Reading the interface of a minibinder for a sugar fermentation stimulation protein

The starting design is an 87-residue minibinder that lays its first strand along a strand of the target, a sugar fermentation stimulation protein from Gammaproteobacteria, possibly just one domain of it. Every structure and outcome here is a model's prediction, plausible but untested by experiment.

Target: MRSLKRGQKHLRELMSVAAEGQRAVIFFAVLHSAITRFSPARHIDEKYAQLLSEAQQRGVEILAYKAEISAEGMALKKSLPVTL

Starting binder: EDYIFIIIEIIIDDEDEDEDEKKNNREAEKIAKSMTGGEQKIKVEVSKISGDSLEFEDDDDPDLNLTDDEILAAVVLALKILLERLQ

Binder F5, I7, E9 and I11 make backbone hydrogen bonds along target R23 to A29. A long binder loop follows target L31 to A41, and the second helix covers target F27, L63 and M74 to L76. Mutations always refer to the binder, and each mutant is compared with the current lead, the best design so far.

Does E15D leave binding unchanged? Binder E15 sits in a loop with no lasting hold on the target.

Result: Yes, predicted binding is about the same, and the starting design remains the lead. The shorter acid finds no steady partner either.

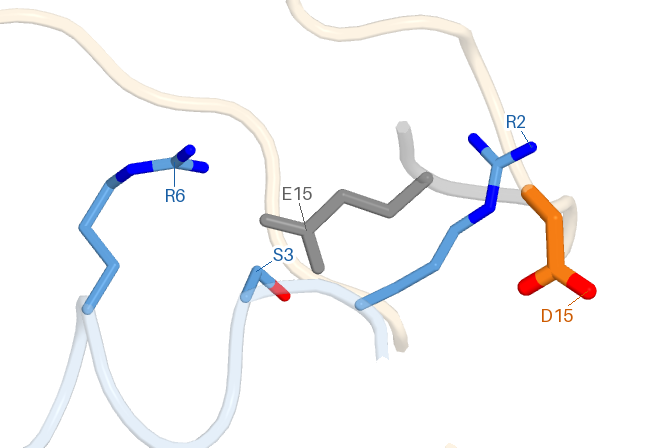
E15D near target R2, S3 and R6, with the old side chain gray, the new one orange and target residues blue. Dashes in these pictures mark polar contacts in a single prediction; a bond that most other predictions lack is treated as absent in the text.

Suppose we introduce E55D and D61W. What happens to binding? In the long loop, E55 touches target A41 and bonds to the S39 backbone, while D61 rests against target H32.

Result: Predicted binding rises sharply, and both mutations carry forward. D55 now touches target H43, and W61 covers target V30 as well as H32. A broad ring plausibly buries this patch better than an acid, though either mutation could be responsible.

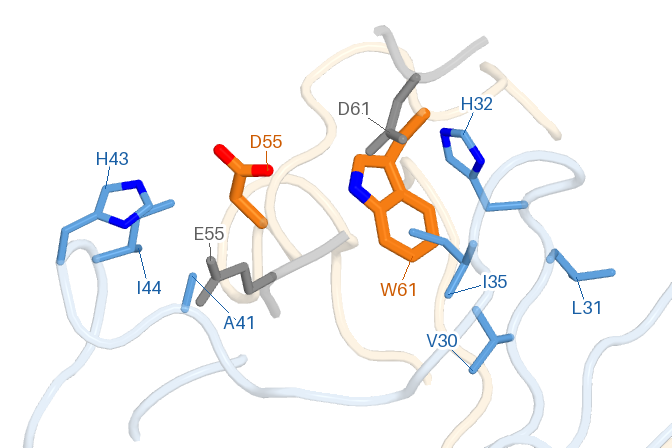
E55D and D61W with target V30, H32, A41 and H43.

Do I11W, W61H and A78V tighten or loosen the modelled complex? Strand residue I11 nestles against target F28, V30 and F38, W61 covers target V30 and H32, and helix residue A78 meets target F27.

Result: They loosen it greatly and are dropped. The model cannot place this binder reliably, so crowding by tryptophan or valine is only a guess.

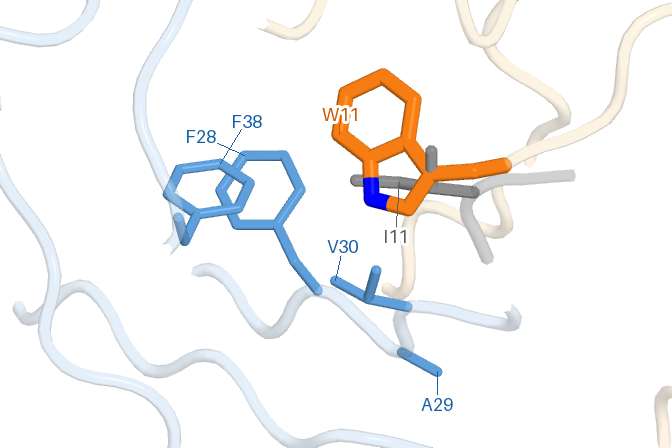
I11W with target F28, A29, V30 and F38.

Would a mutant with I10L, L54A and L82F bind better or worse than the current lead? I10 grazes target A29 and L31, L54 leans on target Y48, and L82 lies against target V25, F27 and L63.

Result: Much worse, the model predicts. A54 touches target F38 in place of Y48, F82 shifts to target R23 and V25, and L10 only brushes A29. Poorer hydrophobic packing in both loop and helix may be the cost.

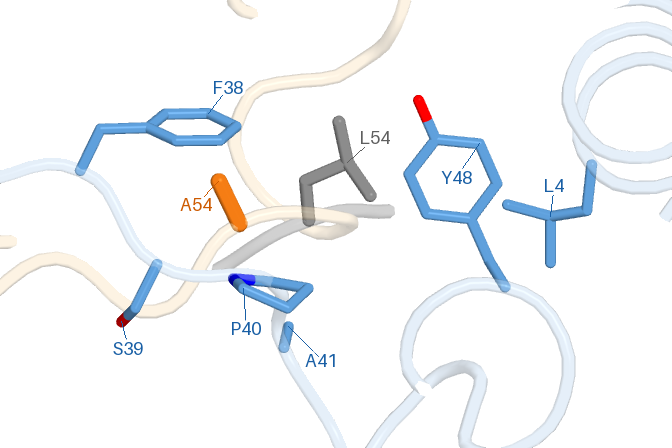
L54A with target F38, P40 and Y48.

Is binding preserved with I7H and E9L? I7 contacts target H10, L14 and I26, while E9 hydrogen-bonds to target H10 and lies against I26 and F28.

Result: No, predicted binding falls steeply. The backbone pairing survives and H7 bonds to target H10, but neither new side chain reaches I26, and H7 leaves L14. The new bond apparently cannot offset the other changes.

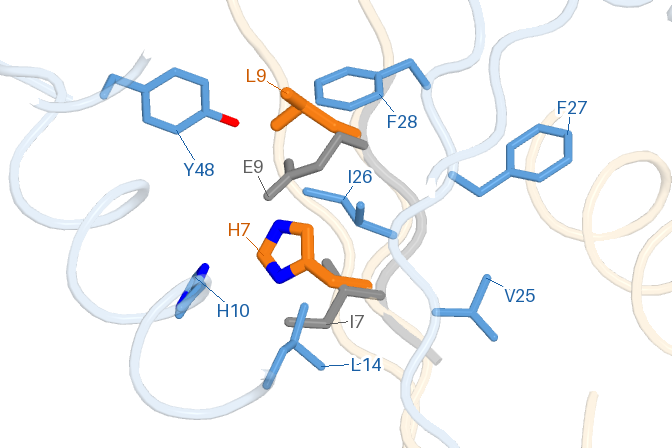
I7H and E9L with target H10, L14, I26 and F28.

Does E9Y alone leave binding unchanged? It replaces that same glutamate, between target H10, I26 and F28.

Result: No, predicted binding drops a long way. Y9 keeps all those partners, so its contacts do not explain the loss. The ring may be too bulky for the site.

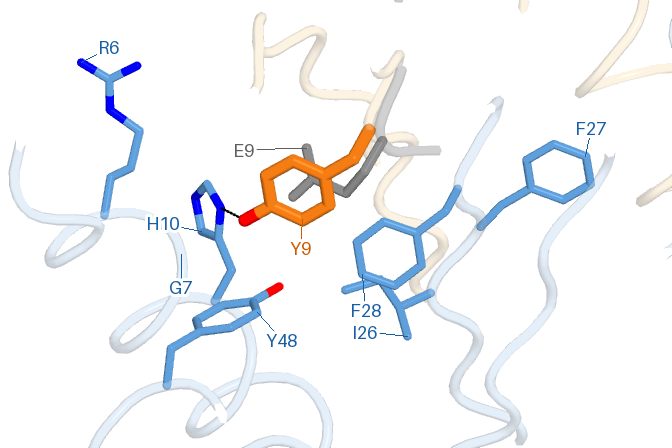
E9Y with target H10, I26 and F28.

What happens to binding if we introduce L54F? This loop leucine rests on target Y48.

Result: Predicted binding increases, and this mutant becomes the current lead. F54 reaches target F28, F38 and P40 while keeping Y48. Its ring probably fills an aromatic pocket that leucine only partly occupies.

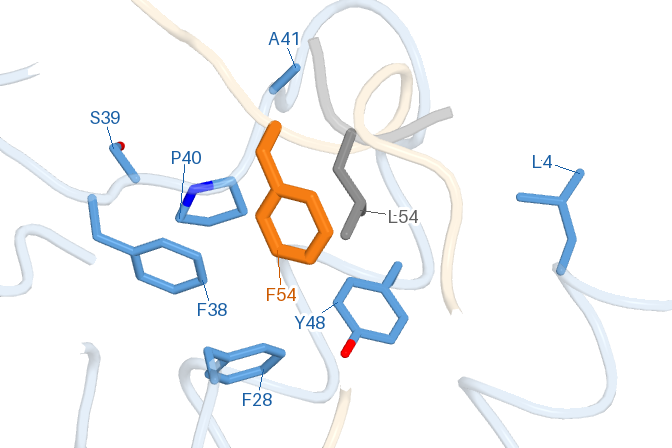
L54F with target F28, F38, P40 and Y48.

Do E1G, E21F and L64G tighten or loosen the modelled complex? E1 skims target Q22, E21 forms a salt bridge with target R6, and L64 touches target L31.

Result: Neither, so the lead stands. The salt bridge and the leucine contact disappear, suggesting that they are dispensable, although new backbone bonds to target Q22 and H32 may compensate.

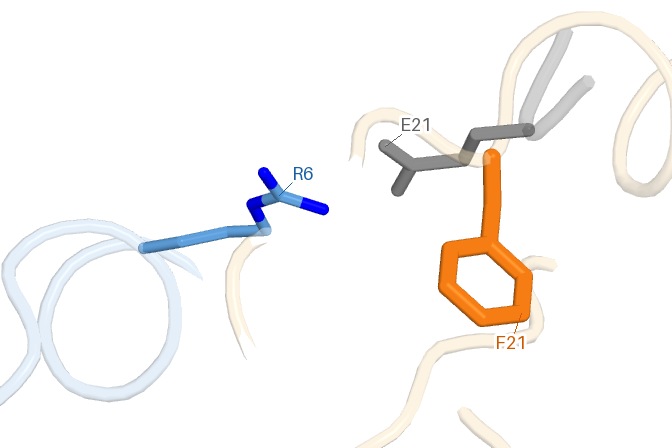
E21F with target R6.

Would I8Q with I11W bind better or worse? I8 lies on target F27, and I11 fits against target F28, V30 and F38 while pairing with the A29 and L31 backbone.

Result: Far worse in the prediction, so neither is kept. Q8 hardly reaches target F27, and W11 has no stable contact. Both mutants containing I11W fare badly, which suggests that tryptophan does not fit, though it never appears alone.

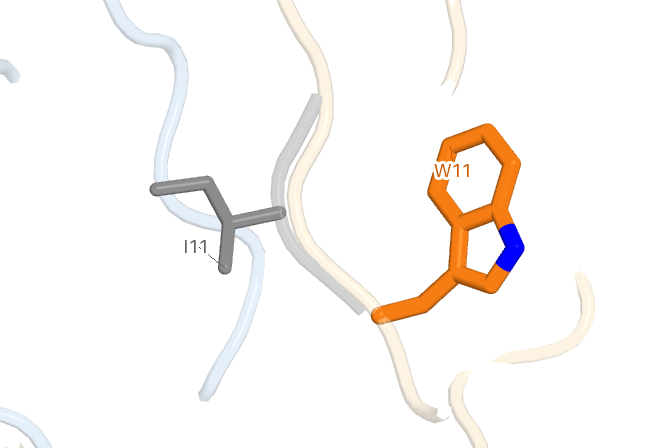
I11W with the old binder laid onto the new pose, and no target residue near enough to draw.

Is binding preserved with I7N, I8Y and L66F? I7 touches target H10 and L14, I8 touches target F27, and L66 touches target L31 and I69.

Result: No, it is predicted to be much reduced, and no dependable binding arrangement emerges. Three aliphatic contacts change at once, so the cause stays open.

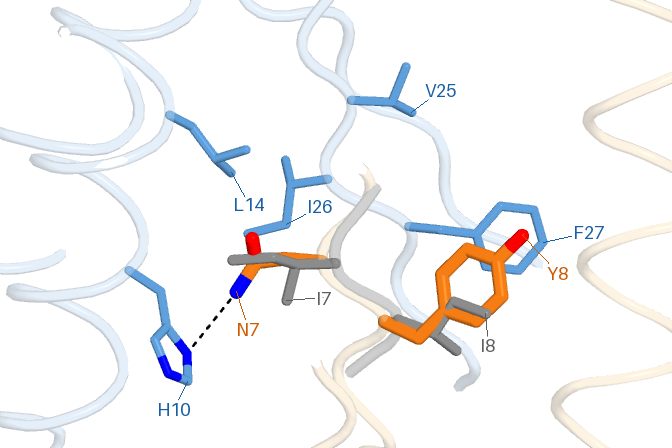
I7N and I8Y with target H10, L14 and F27.

Do D18E and S47R leave binding unchanged? D18, in a loop, has no regular partner, and S47, on the second strand, only brushes target H10.

Result: Yes, predicted binding holds about level, and neither is adopted. E18 forms a salt bridge with target R2. R47 lies against target H10 and bonds to the S3 backbone, but nears the positive R6, so gains and penalties may cancel.

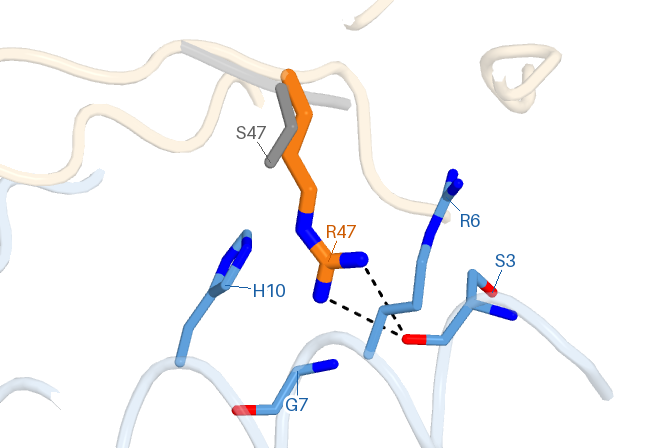
S47R with target S3, R6 and H10.

Suppose we introduce I6M, I8L and E45D. How does binding respond? I6 grazes target V25, I8 rests on target F27, and E45 sits near the like-charged target E13.

Result: Predicted binding decreases, and the lead stays. M6 gains contact with target V25 and F27, L8 keeps F27, and D45 still faces E13. These contacts do not account for the drop, but losing two beta-branched residues might destabilize the strand.

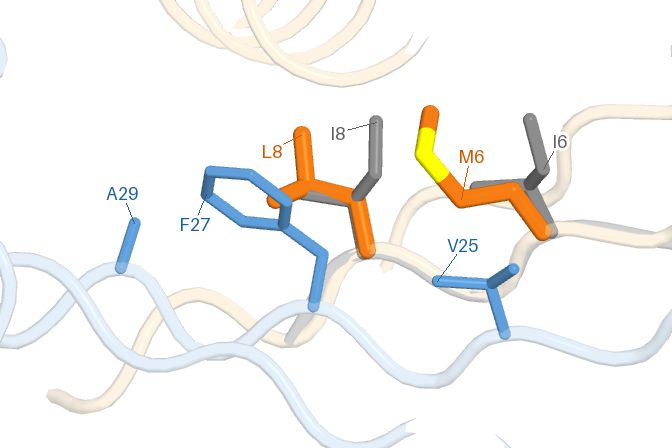
I6M and I8L with target V25, F27 and A29.

Do I7T and D60S tighten or loosen the modelled complex? I7 contacts target H10 and L14, while D60 skims target H32 and S33.

Result: Neither, and the lead is retained. T7 loses target L14 but keeps H10 and the strand pairing, and S60 bonds to target S33. Threonine is beta-branched like isoleucine, which may be why it fares better than histidine or asparagine did in their combinations.

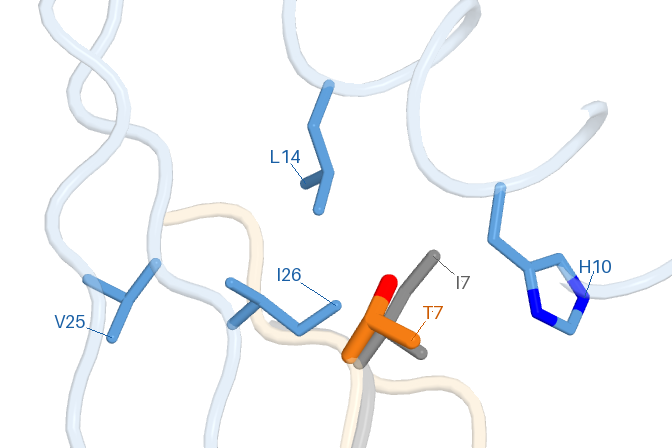
I7T with target H10, L14, V25 and I26.

Would E9I with W61L bind better or worse? E9 bonds to target H10 beside I26 and F28, and W61 now covers target L31 and H32.

Result: Much worse, by prediction. I9 keeps the packing without the bond to H10, and L61 retains only H32. A greasy residue beside the histidine and a smaller cover over the target loop could both contribute.

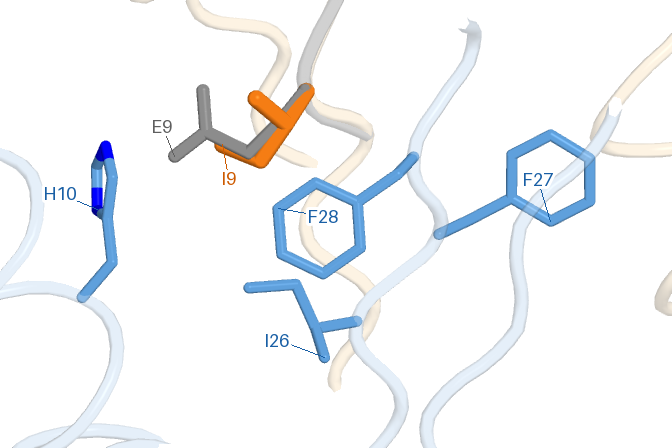
E9I with target H10, I26 and F28.

Is binding preserved with Y3N, I6P and S47L? Y3 touches target V17 and Q22 and pairs with the R23 backbone, I6 grazes target V25, and S47 grazes target H10.

Result: No, the predicted loss is large, and the binder's position becomes uncertain. Proline lacks a backbone amide hydrogen and tends to break strands, making I6P a reasonable but unproven suspect.

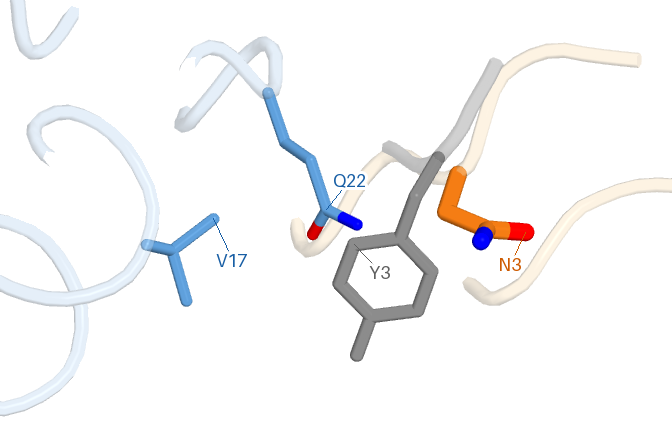
Y3N with target V17 and Q22.

Do F5R, E9N and L64I leave binding unchanged? F5 lies against target E13, L14 and V17, E9 bonds to target H10 beside I26 and F28, and L64 touches target L31.

Result: No, predicted binding goes up, and all three carry forward. R5 keeps the packing and adds a salt bridge with target E13, a plausible source of the gain. I64 still meets L31. N9 keeps the backbone pairing and F28 but loses the bond to H10, so that bond appears optional.

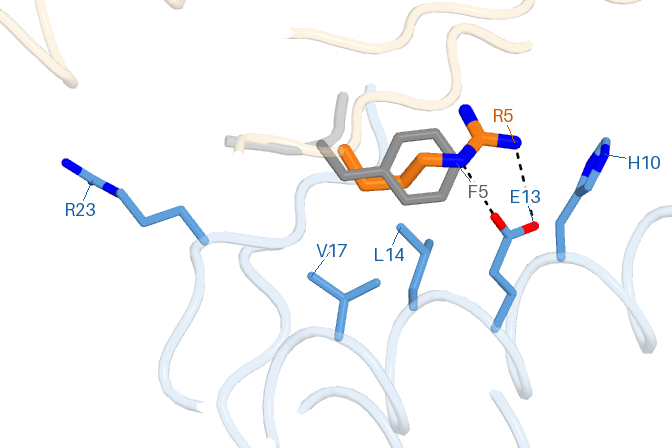
F5R with target E13, L14 and V17.

This mutant is the best design overall. It carries F5R, E9N, L54F, E55D, D61W and L64I, and is predicted to bind far better than the start, with a confidently modelled interface.

Final binder: EDYIRIIINIIIDDEDEDEDEKKNNREAEKIAKSMTGGEQKIKVEVSKISGDSFDFEDDDWPDINLTDDEILAAVVLALKILLERLQ

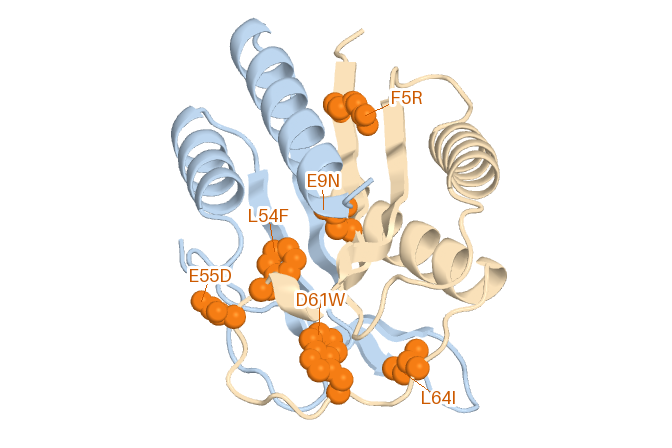
The final complex, with the target pale blue, the binder pale orange and side chains that differ from the start as orange spheres.

What does this target want? The predictions favor an unbroken binder strand, from positions 3 to 11, paired with target R23 to L31. They favor isoleucine at 6, 8 and 11, a beta-branched residue at 7, a modest polar residue at 9 and, tentatively, arginine at 5 facing target E13. In the loop, the clearest preference is phenylalanine at 54, among target F28, F38, P40 and Y48, with tryptophan at 61 over L31 and H32 also supported. The best design retains hydrophobic helix residues L77, A78, I81 and L82 across target F27 and its neighbors.

The predictions argue against tyrosine at 9 and, from combined mutations only, against aliphatic residues at 9, tryptophan at 11, proline in the strand and smaller side chains at 54 or 61. Changing peripheral charges near target R2 and R6 brings no clear predicted gain.